# Exploring a minibinder interface on a Rhodopirellula transmembrane protein

The target is a transmembrane protein from Rhodopirellula, and the sequence used here may represent only one of its domains.

Target sequence: MPNFDDCTSSSASNSNDWPSWLTDLAPTVAEPWFAAIQAAVLPGLGDGPTNRELVELLEGDSAKSFTPLQRSGLWLLAGDLDRSHSISQNEKSPEGSFWHGIMHRREGDFGNAKYWFHRVGRHSILSDLSGRYPELHSDADEFVDRVAHAVRTGEQVEACQQVQWTEWQWLMNVS

The binder is a helical minibinder of 63 residues.

Starting sequence: NKVEESLEEFEEAIKDFEEASKDFKEVIKSGKVTPESARKFKRSALRLKMRGLYLLRAIDAVL

Computed backbone of the complex, before any changes:
Amino acid sequence: MPNFDDCTSSSASNSNDWPSWLTDLAPTVAEPWFAAIQAAVLPGLGDGPTNRELVELLEGDSAKSFTPLQRSGLWLLAGDLDRSHSISQNEKSPEGSFWHGIMHRREGDFGNAKYWFHRVGRHSILSDLSGRYPELHSDADEFVDRVAHAVRTGEQVEACQQVQWTEWQWLMNVS
Amino acid sequence: NKVEESLEEFEEAIKDFEEASKDFKEVIKSGKVTPESARKFKRSALRLKMRGLYLLRAIDAVL
């Protein structure tokens, strides 16, 4: 279950527990984003559904406070794979390739996802995910195969969603 | 319920694919097929496939 009741809950006392990419914004700007992100915790493994509140925020002026890589990740959370892809396809960094691989995995283009994860190269997030989730993520290719299996069969969907959620959060922190 | 939601999403994907197919036919007729135009069409087909898998999975859960 999403941890809406833990240190990520929106309250004034919890602003110190927010990720740094939010706490660098004025509280009045950050609060709507935090609320919208909390409502979008544990997105599905596939395409959509679209989160209208996140889309509105991303189309608004406050989205200019985020890097292109951060916006690519936020578009994935909003369920708009096309807008995420339009950013990540132009980013040369390992993080750009990482977001690009995630986008293809979400759309079900699993071969292309593996191609882009290979282009990430060695990355501490990939090794950290393997350490945290060794049964599902021995490497990025295995996790792509696990997601493909979960989508097809329904097996381990929630476990894969948790890995995906951790992956999203960690990648946002370095984006 | 999951079946109703999955069916609605599949129907949306059908509509999107029909529109994308019409657009891509015009690209083919004009001789303007590029990797970019092909990728746009491929995405609509992938969406239809994935939404179909979700629908079948939702149906299987009530069988």

The site on the target combines helices and loops. D47 lies in a glycine-rich loop, D82 and H85 sit on a helix, and a helix carrying M103, H104 and E107 runs into a loop at G108 and D109. A further patch extends from A150 to G154, where another helix ends.

The binder meets this surface with its second helix. Its K42 forms a salt bridge with target D109, R43 with D82 and E107, and R47 with D47. Binder L46 rests against E107 and D109, M50 against G108 and V151, and Y54 against V151. Binder R57 hydrogen-bonds to the backbone of target A150 and V151 and lies along T153 and G154.

Every statement about binding here comes from a prediction of the interface, so structures and outcomes alike are computed, not measured. Each mutant is compared with the parent sequence, meaning the best design up to that point.

## E9D/R47E

Predicted binding is reduced with E9D/R47E, and the model cannot place the mutant reliably. Binder E9, on the first helix, has no lasting contact with the target, whereas R47 pairs with target D47. A glutamate there would face another carboxylate, which makes the charge reversal the likelier cause, although the replacements are not tested apart. The starting design remains the parent.

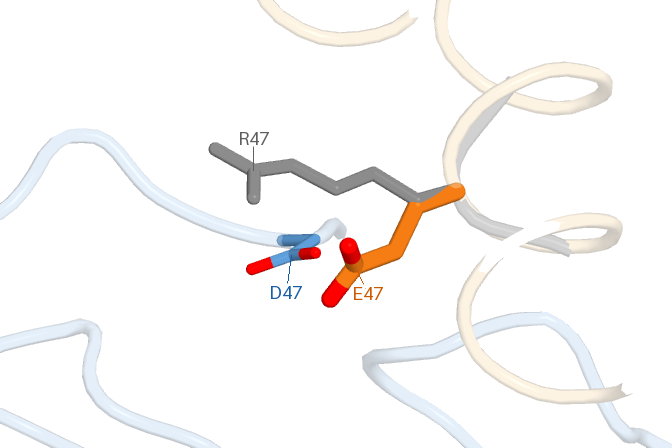
R47E beside target D47, with the mutant laid onto the parent's pose; in the close-ups the old side chain is gray, the new one orange and target residues blue. In every panel, a dashed line is a polar contact in that particular model; only those that persist from model to model count as bonds in the text.

## L46Q/R51I

The L46Q/R51I mutant is predicted to bind worse and has no dependable docked arrangement. In the parent, binder L46 lies against target E107 and D109, while R51 only grazes D47. Even acidic residues have nonpolar carbons that a leucine can cover, and glutamine may do this less well. The branched isoleucine could also contribute. Neither replacement is kept.

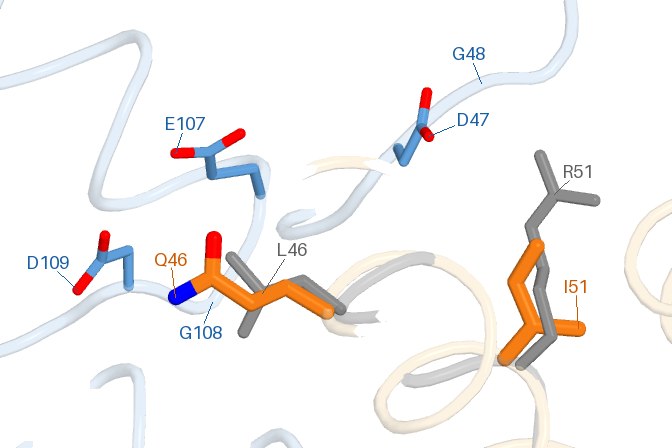
L46Q and R51I superimposed on the parent's pose, with target D47, G48 and E107 to D109.

## R39Y

With R39Y, the modelled interaction gets much stronger. The original arginine, on the binder's second helix, makes no persistent contact. The tyrosine settles against target H85 and H104 and hydrogen-bonds to E107. Nearby, binder R43 gains close contact with M103 and E107, while M50 loses its contact with G108.

Because this is a single replacement, the gain belongs to position 39. Tyrosine plausibly suits the spot because it offers a flat ring to the histidines and a hydroxyl to the carboxylate. This mutant becomes the parent sequence.

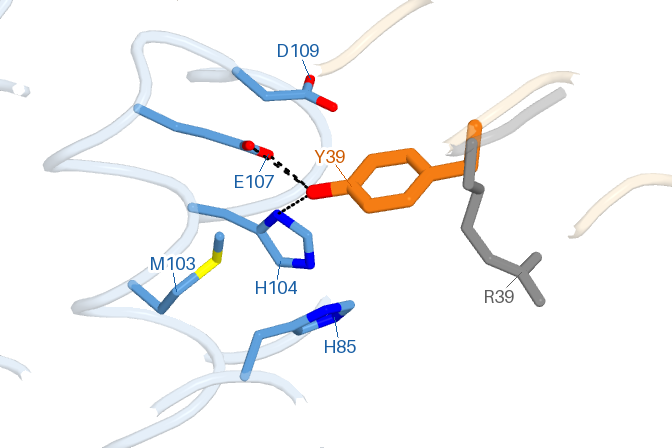
R39Y with target H85, M103, H104, E107 and D109.

## K42N

K42N leaves predicted binding essentially unchanged. The short, neutral asparagine gives up the lysine's salt bridge to target D109 and finds no steady partner. Binder Y39 loses its H104 contact and trades its hydrogen bond to E107 for one to D82, and M50 regains G108. Either the salt bridge is worth little, as is common for exposed ion pairs, or these adjustments compensate. The parent keeps K42.

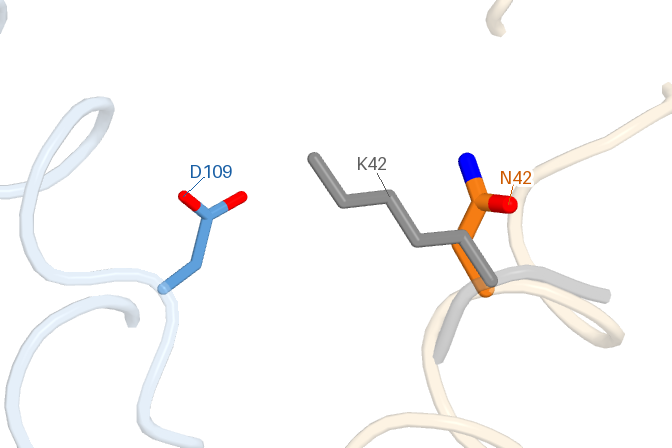
K42N and target D109.

## R43W/R57K

R43W/R57K is far less likely to bind, by the model, which finds no convincing placement. Binder R43 is by now a hub, forming salt bridges with target D47, D82 and E107 and lying against L81 and M103. Tryptophan is bulky and cannot balance that negative charge. At position 57, lysine retains the charge but may not reproduce the arginine's fit against the V151 backbone and G154. I suspect position 43, though the pair cannot establish that, and the parent stands.

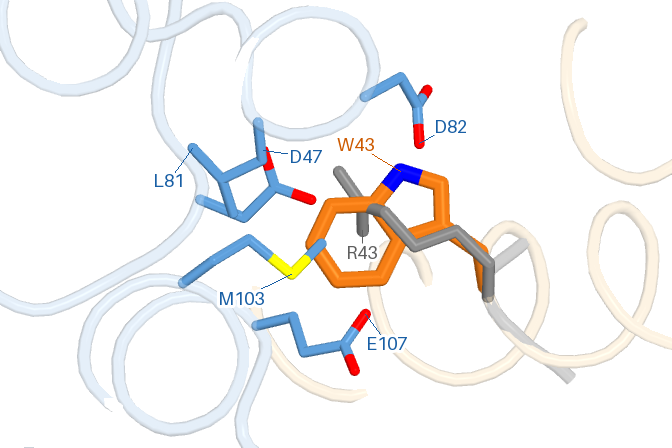
R43W on the parent's pose, among target D47, L81, D82, M103 and E107.

## R51E/L53E

The pair R51E/L53E is expected to hurt binding badly, and its position on the target becomes uncertain. In the current parent, binder R51 hydrogen-bonds to the backbone of target D47 and G48, and L53 just brushes V151. Glutamate cannot donate hydrogen bonds to backbone carbonyls, and both replacements make the binder more negative near an acidic surface. That electrostatic penalty is a reasonable explanation. Both are discarded.

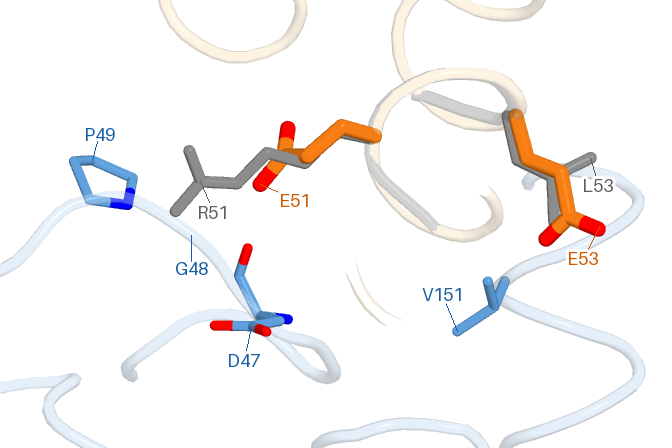
R51E and L53E overlaid on the parent's pose, with target D47, G48, P49 and V151.

## R43Y/L46F

For R43Y/L46F the modelled interaction gets much weaker, leaving no trustworthy complex to inspect. Tyrosine removes the binder's charge from among target D47, D82 and E107, and phenylalanine puts a larger, rigid group where L46 meets E107 and D109. Lost charge pairing, crowding or both could be responsible. The parent is retained.

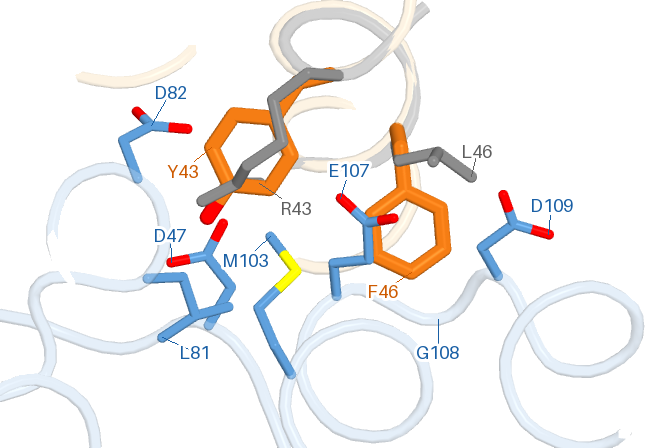
R43Y and L46F placed on the parent's pose, with target residues including D47, D82, E107 and D109.

## R57E

On its own, R57E sharply reduces predicted binding, and the model no longer docks the binder with confidence. The parent's arginine hydrogen-bonds to the backbone of target V151 and rests on G154. Exposed carbonyls at the C-terminal end of a helix carry partial negative charge, so a carboxylate is probably unwelcome here. This shows that glutamate is disfavored, without showing that arginine is required. R57 stays.

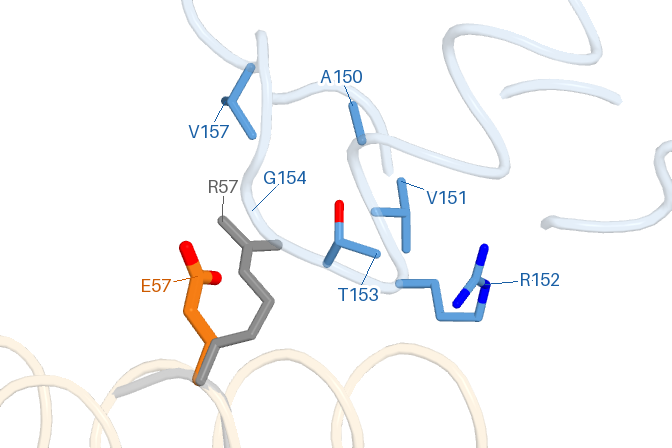
R57E modelled on the parent's pose, beside target A150 to G154 and V157.

## L46R/R57E

L46R/R57E is also predicted to bind far worse, with no well-defined binding mode. An arginine at binder position 46 might seem a natural partner for target E107 and D109, which the leucine touches. It does not rescue the loss of the R57 contacts, however. Since R57E alone is so damaging in the model, we learn little about L46R itself, and neither is adopted.

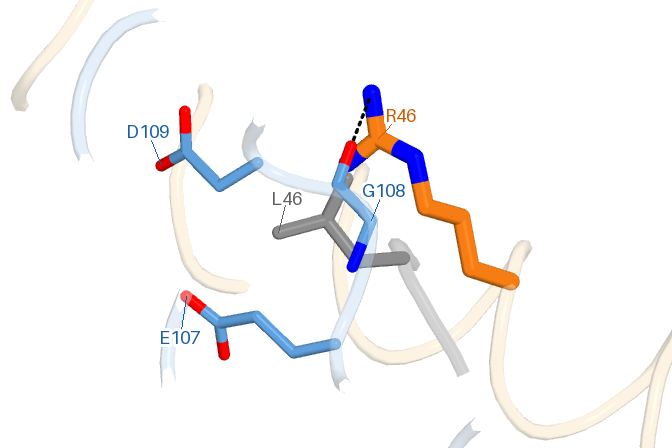
L46R with target E107, G108 and D109.

## R43Y/R47H

Predicted binding falls steeply with R43Y/R47H, and the docking is again unreliable. Both binder arginines form salt bridges with target D47, and R43 also engages D82 and E107. Tyrosine is neutral, and histidine is shorter and mostly uncharged at neutral pH, so the acidic cluster probably goes without its counter-charges. The parent keeps both arginines.

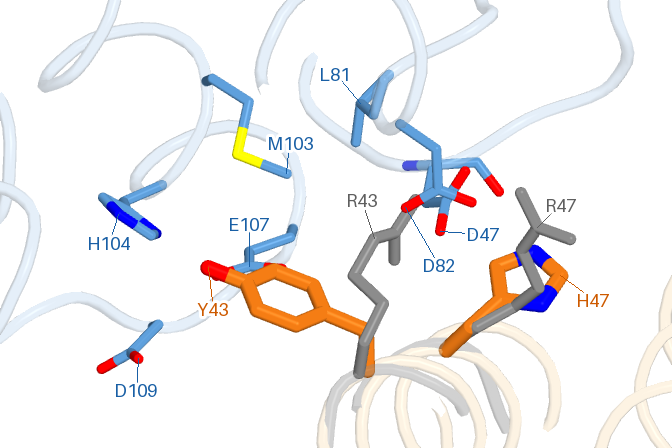
R43Y and R47H laid over the parent's pose, with target residues including D47, D82 and E107.

## K42A/R57P

By the model, K42A/R57P is much less likely to bind and cannot be positioned with any certainty. Alanine removes the salt bridge to target D109, but K42N has already lost that at no apparent cost. Proline is therefore the stronger suspect: it gives up the arginine's hold on V151 and G154, and its missing amide hydrogen tends to disrupt a helix. The parent is unaltered.

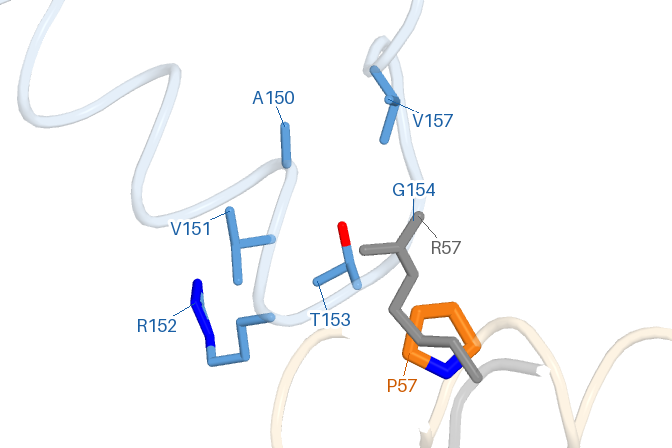
R57P near target A150 to G154 and V157.

## D23N/K49Q

Predicted binding is improved by D23N/K49Q. Binder position 23 is on the first helix and position 49 on the second, and neither has a steady target contact before or after. The contacts do not explain this gain. Each replacement swaps a charge for a neutral amide, which might affect the binder's own structure, but that is conjecture. Both enter the parent sequence.

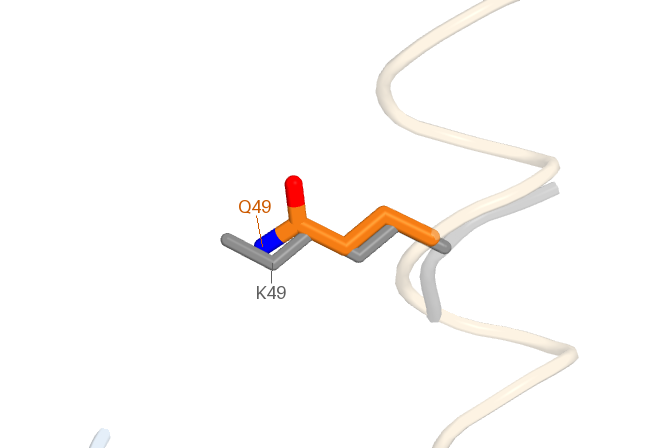
K49Q, with no target residue close enough to draw.

## L53N/R57E

The L53N/R57E mutant is predicted to bind far worse, and the model settles on no reliable placement. Binder L53 makes only glancing contact with target V151, while R57 hydrogen-bonds to the V151 backbone and lies against G154. The glutamate, already costly by itself, is probably enough to account for the result, so the effect of the polar asparagine remains unknown. The parent keeps L53 and R57.

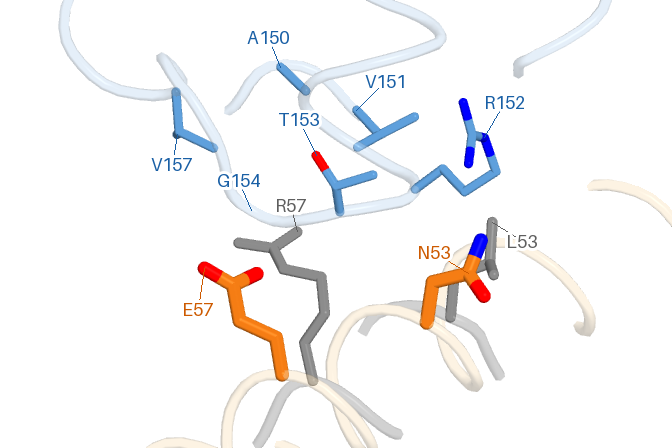
L53N and R57E with target A150 to G154 and V157.

## V27A/A45L

V27A/A45L makes no appreciable difference to predicted binding. It shrinks a hydrophobic side chain on the binder's first helix and enlarges one on the second. Neither position engages the target consistently in either form, which fits the neutral result. The replacements are not carried forward.

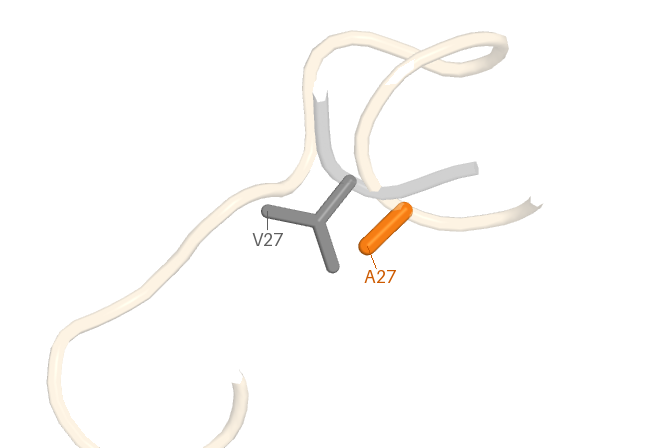
V27A, with no target residue near enough to be shown.

## R43K/R57L

With R43K/R57L, predicted binding stays about the same. The lysine keeps a salt bridge to target D82 but loses the arginine's other partners. The leucine gives up the backbone hydrogen bond and instead nestles against V151 and G154. Elsewhere, binder R47 fits less closely against target D47, and R51 gains a salt bridge to D47 while releasing G48. Binder Y54 moves its hydrogen bond from the backbone of target G46 to that of target L45.

I infer that positive charge matters more at position 43 than the full arginine network, and that nonpolar contact can serve at 57. The replacements could also be offsetting each other. The parent remains as it was.

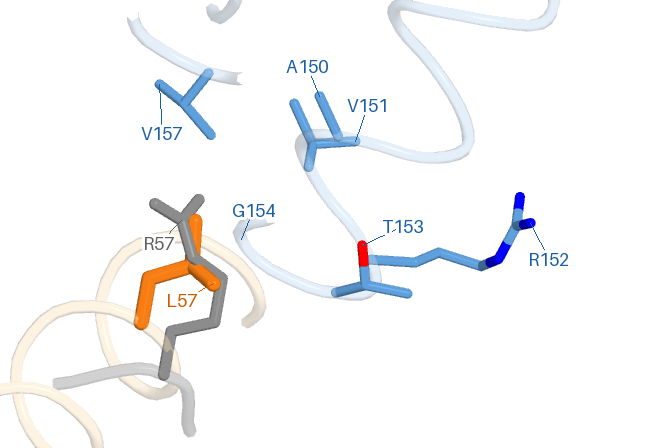
R57L with target A150 to G154 and V157.

## S21T/R51M

The modelled interaction gets stronger with S21T/R51M. Binder position 21, on the first helix, has no steady target contact as either residue. At 51, the arginine's hydrogen bonds to the backbone of target D47 and G48 give way to methionine lying against D47, and binder Y54 shifts its hydrogen bond from the G46 backbone to that of D47. A flexible, unbranched, neutral side chain may fit this loop well, although S21T could share the credit. Both replacements join the parent sequence.

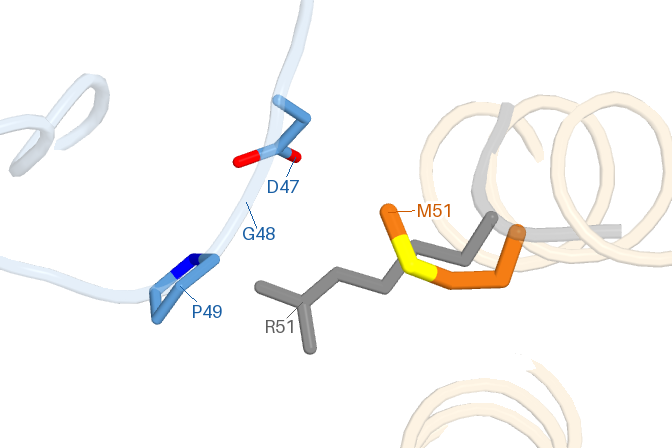
R51M beside target D47, G48 and P49.

## E18K/M51R

E18K/M51R is predicted to bind worse. Binder position 18 makes no lasting target contact with either charge. The restored R51 hydrogen-bonds to the backbone of target D47 in place of the methionine's close contact, and Y54 regains its bond to G46. This agrees with a preference for methionine at 51, though E18K prevents a clean comparison. The parent keeps E18 and M51.

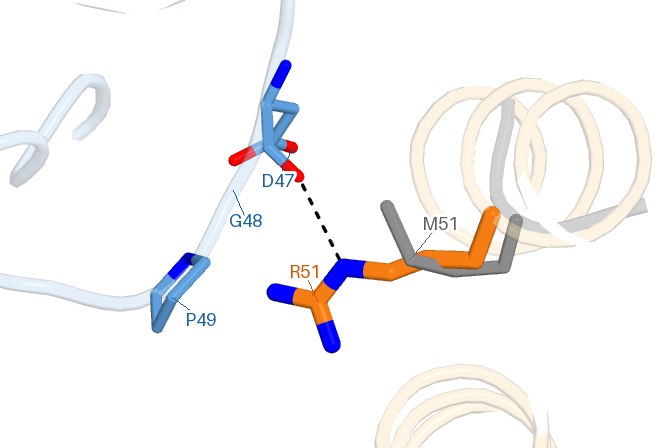
M51R beside target D47, G48 and P49.

## The resulting design

The best design overall is S21T/D23N/R39Y/K49Q/R51M. It is predicted to bind far better than the starting sequence, and its interface is modelled with confidence.

Final sequence: NKVEESLEEFEEAIKDFEEATKNFKEVIKSGKVTPESAYKFKRSALRLQMMGLYLLRAIDAVL

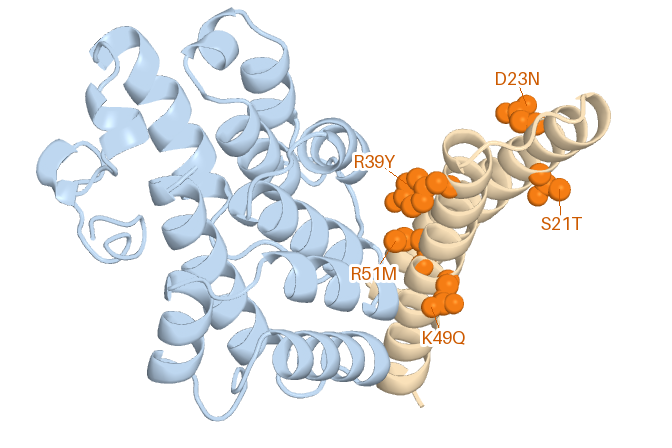
The whole final complex, with the target pale blue, the binder pale orange and side chains that differ from the start as orange spheres.

## What this target wants from a binder

The predictions favor a helix that presents positive charge to the acidic cluster of target D47, D82 and E107. Binder R43 and R47 provide it, and lysine appears tolerable at 43, at least alongside L57. Beside them, tyrosine at 39 contacts H85 and H104 and hydrogen-bonds to E107, and it gives the only gain traceable to one replacement. The salt bridge from K42 to target D109 seems dispensable.

Further along, the favored side chains are mostly uncharged: binder L46 against target E107 and D109, M50 against G46 and V151, M51 against D47, and Y54 bonded to the D47 backbone. The evidence for L46 and M51 comes only from paired replacements, and positions 50 and 54 are never varied. Position 57 covers the helix end around target V151 and G154, with arginine or possibly leucine.

The clearest thing to avoid is glutamate at 57. With the caution due to paired replacements, the predictions also argue against proline there, aromatic residues at 43, glutamate or histidine at 47, and added negative charge at 51 and 53.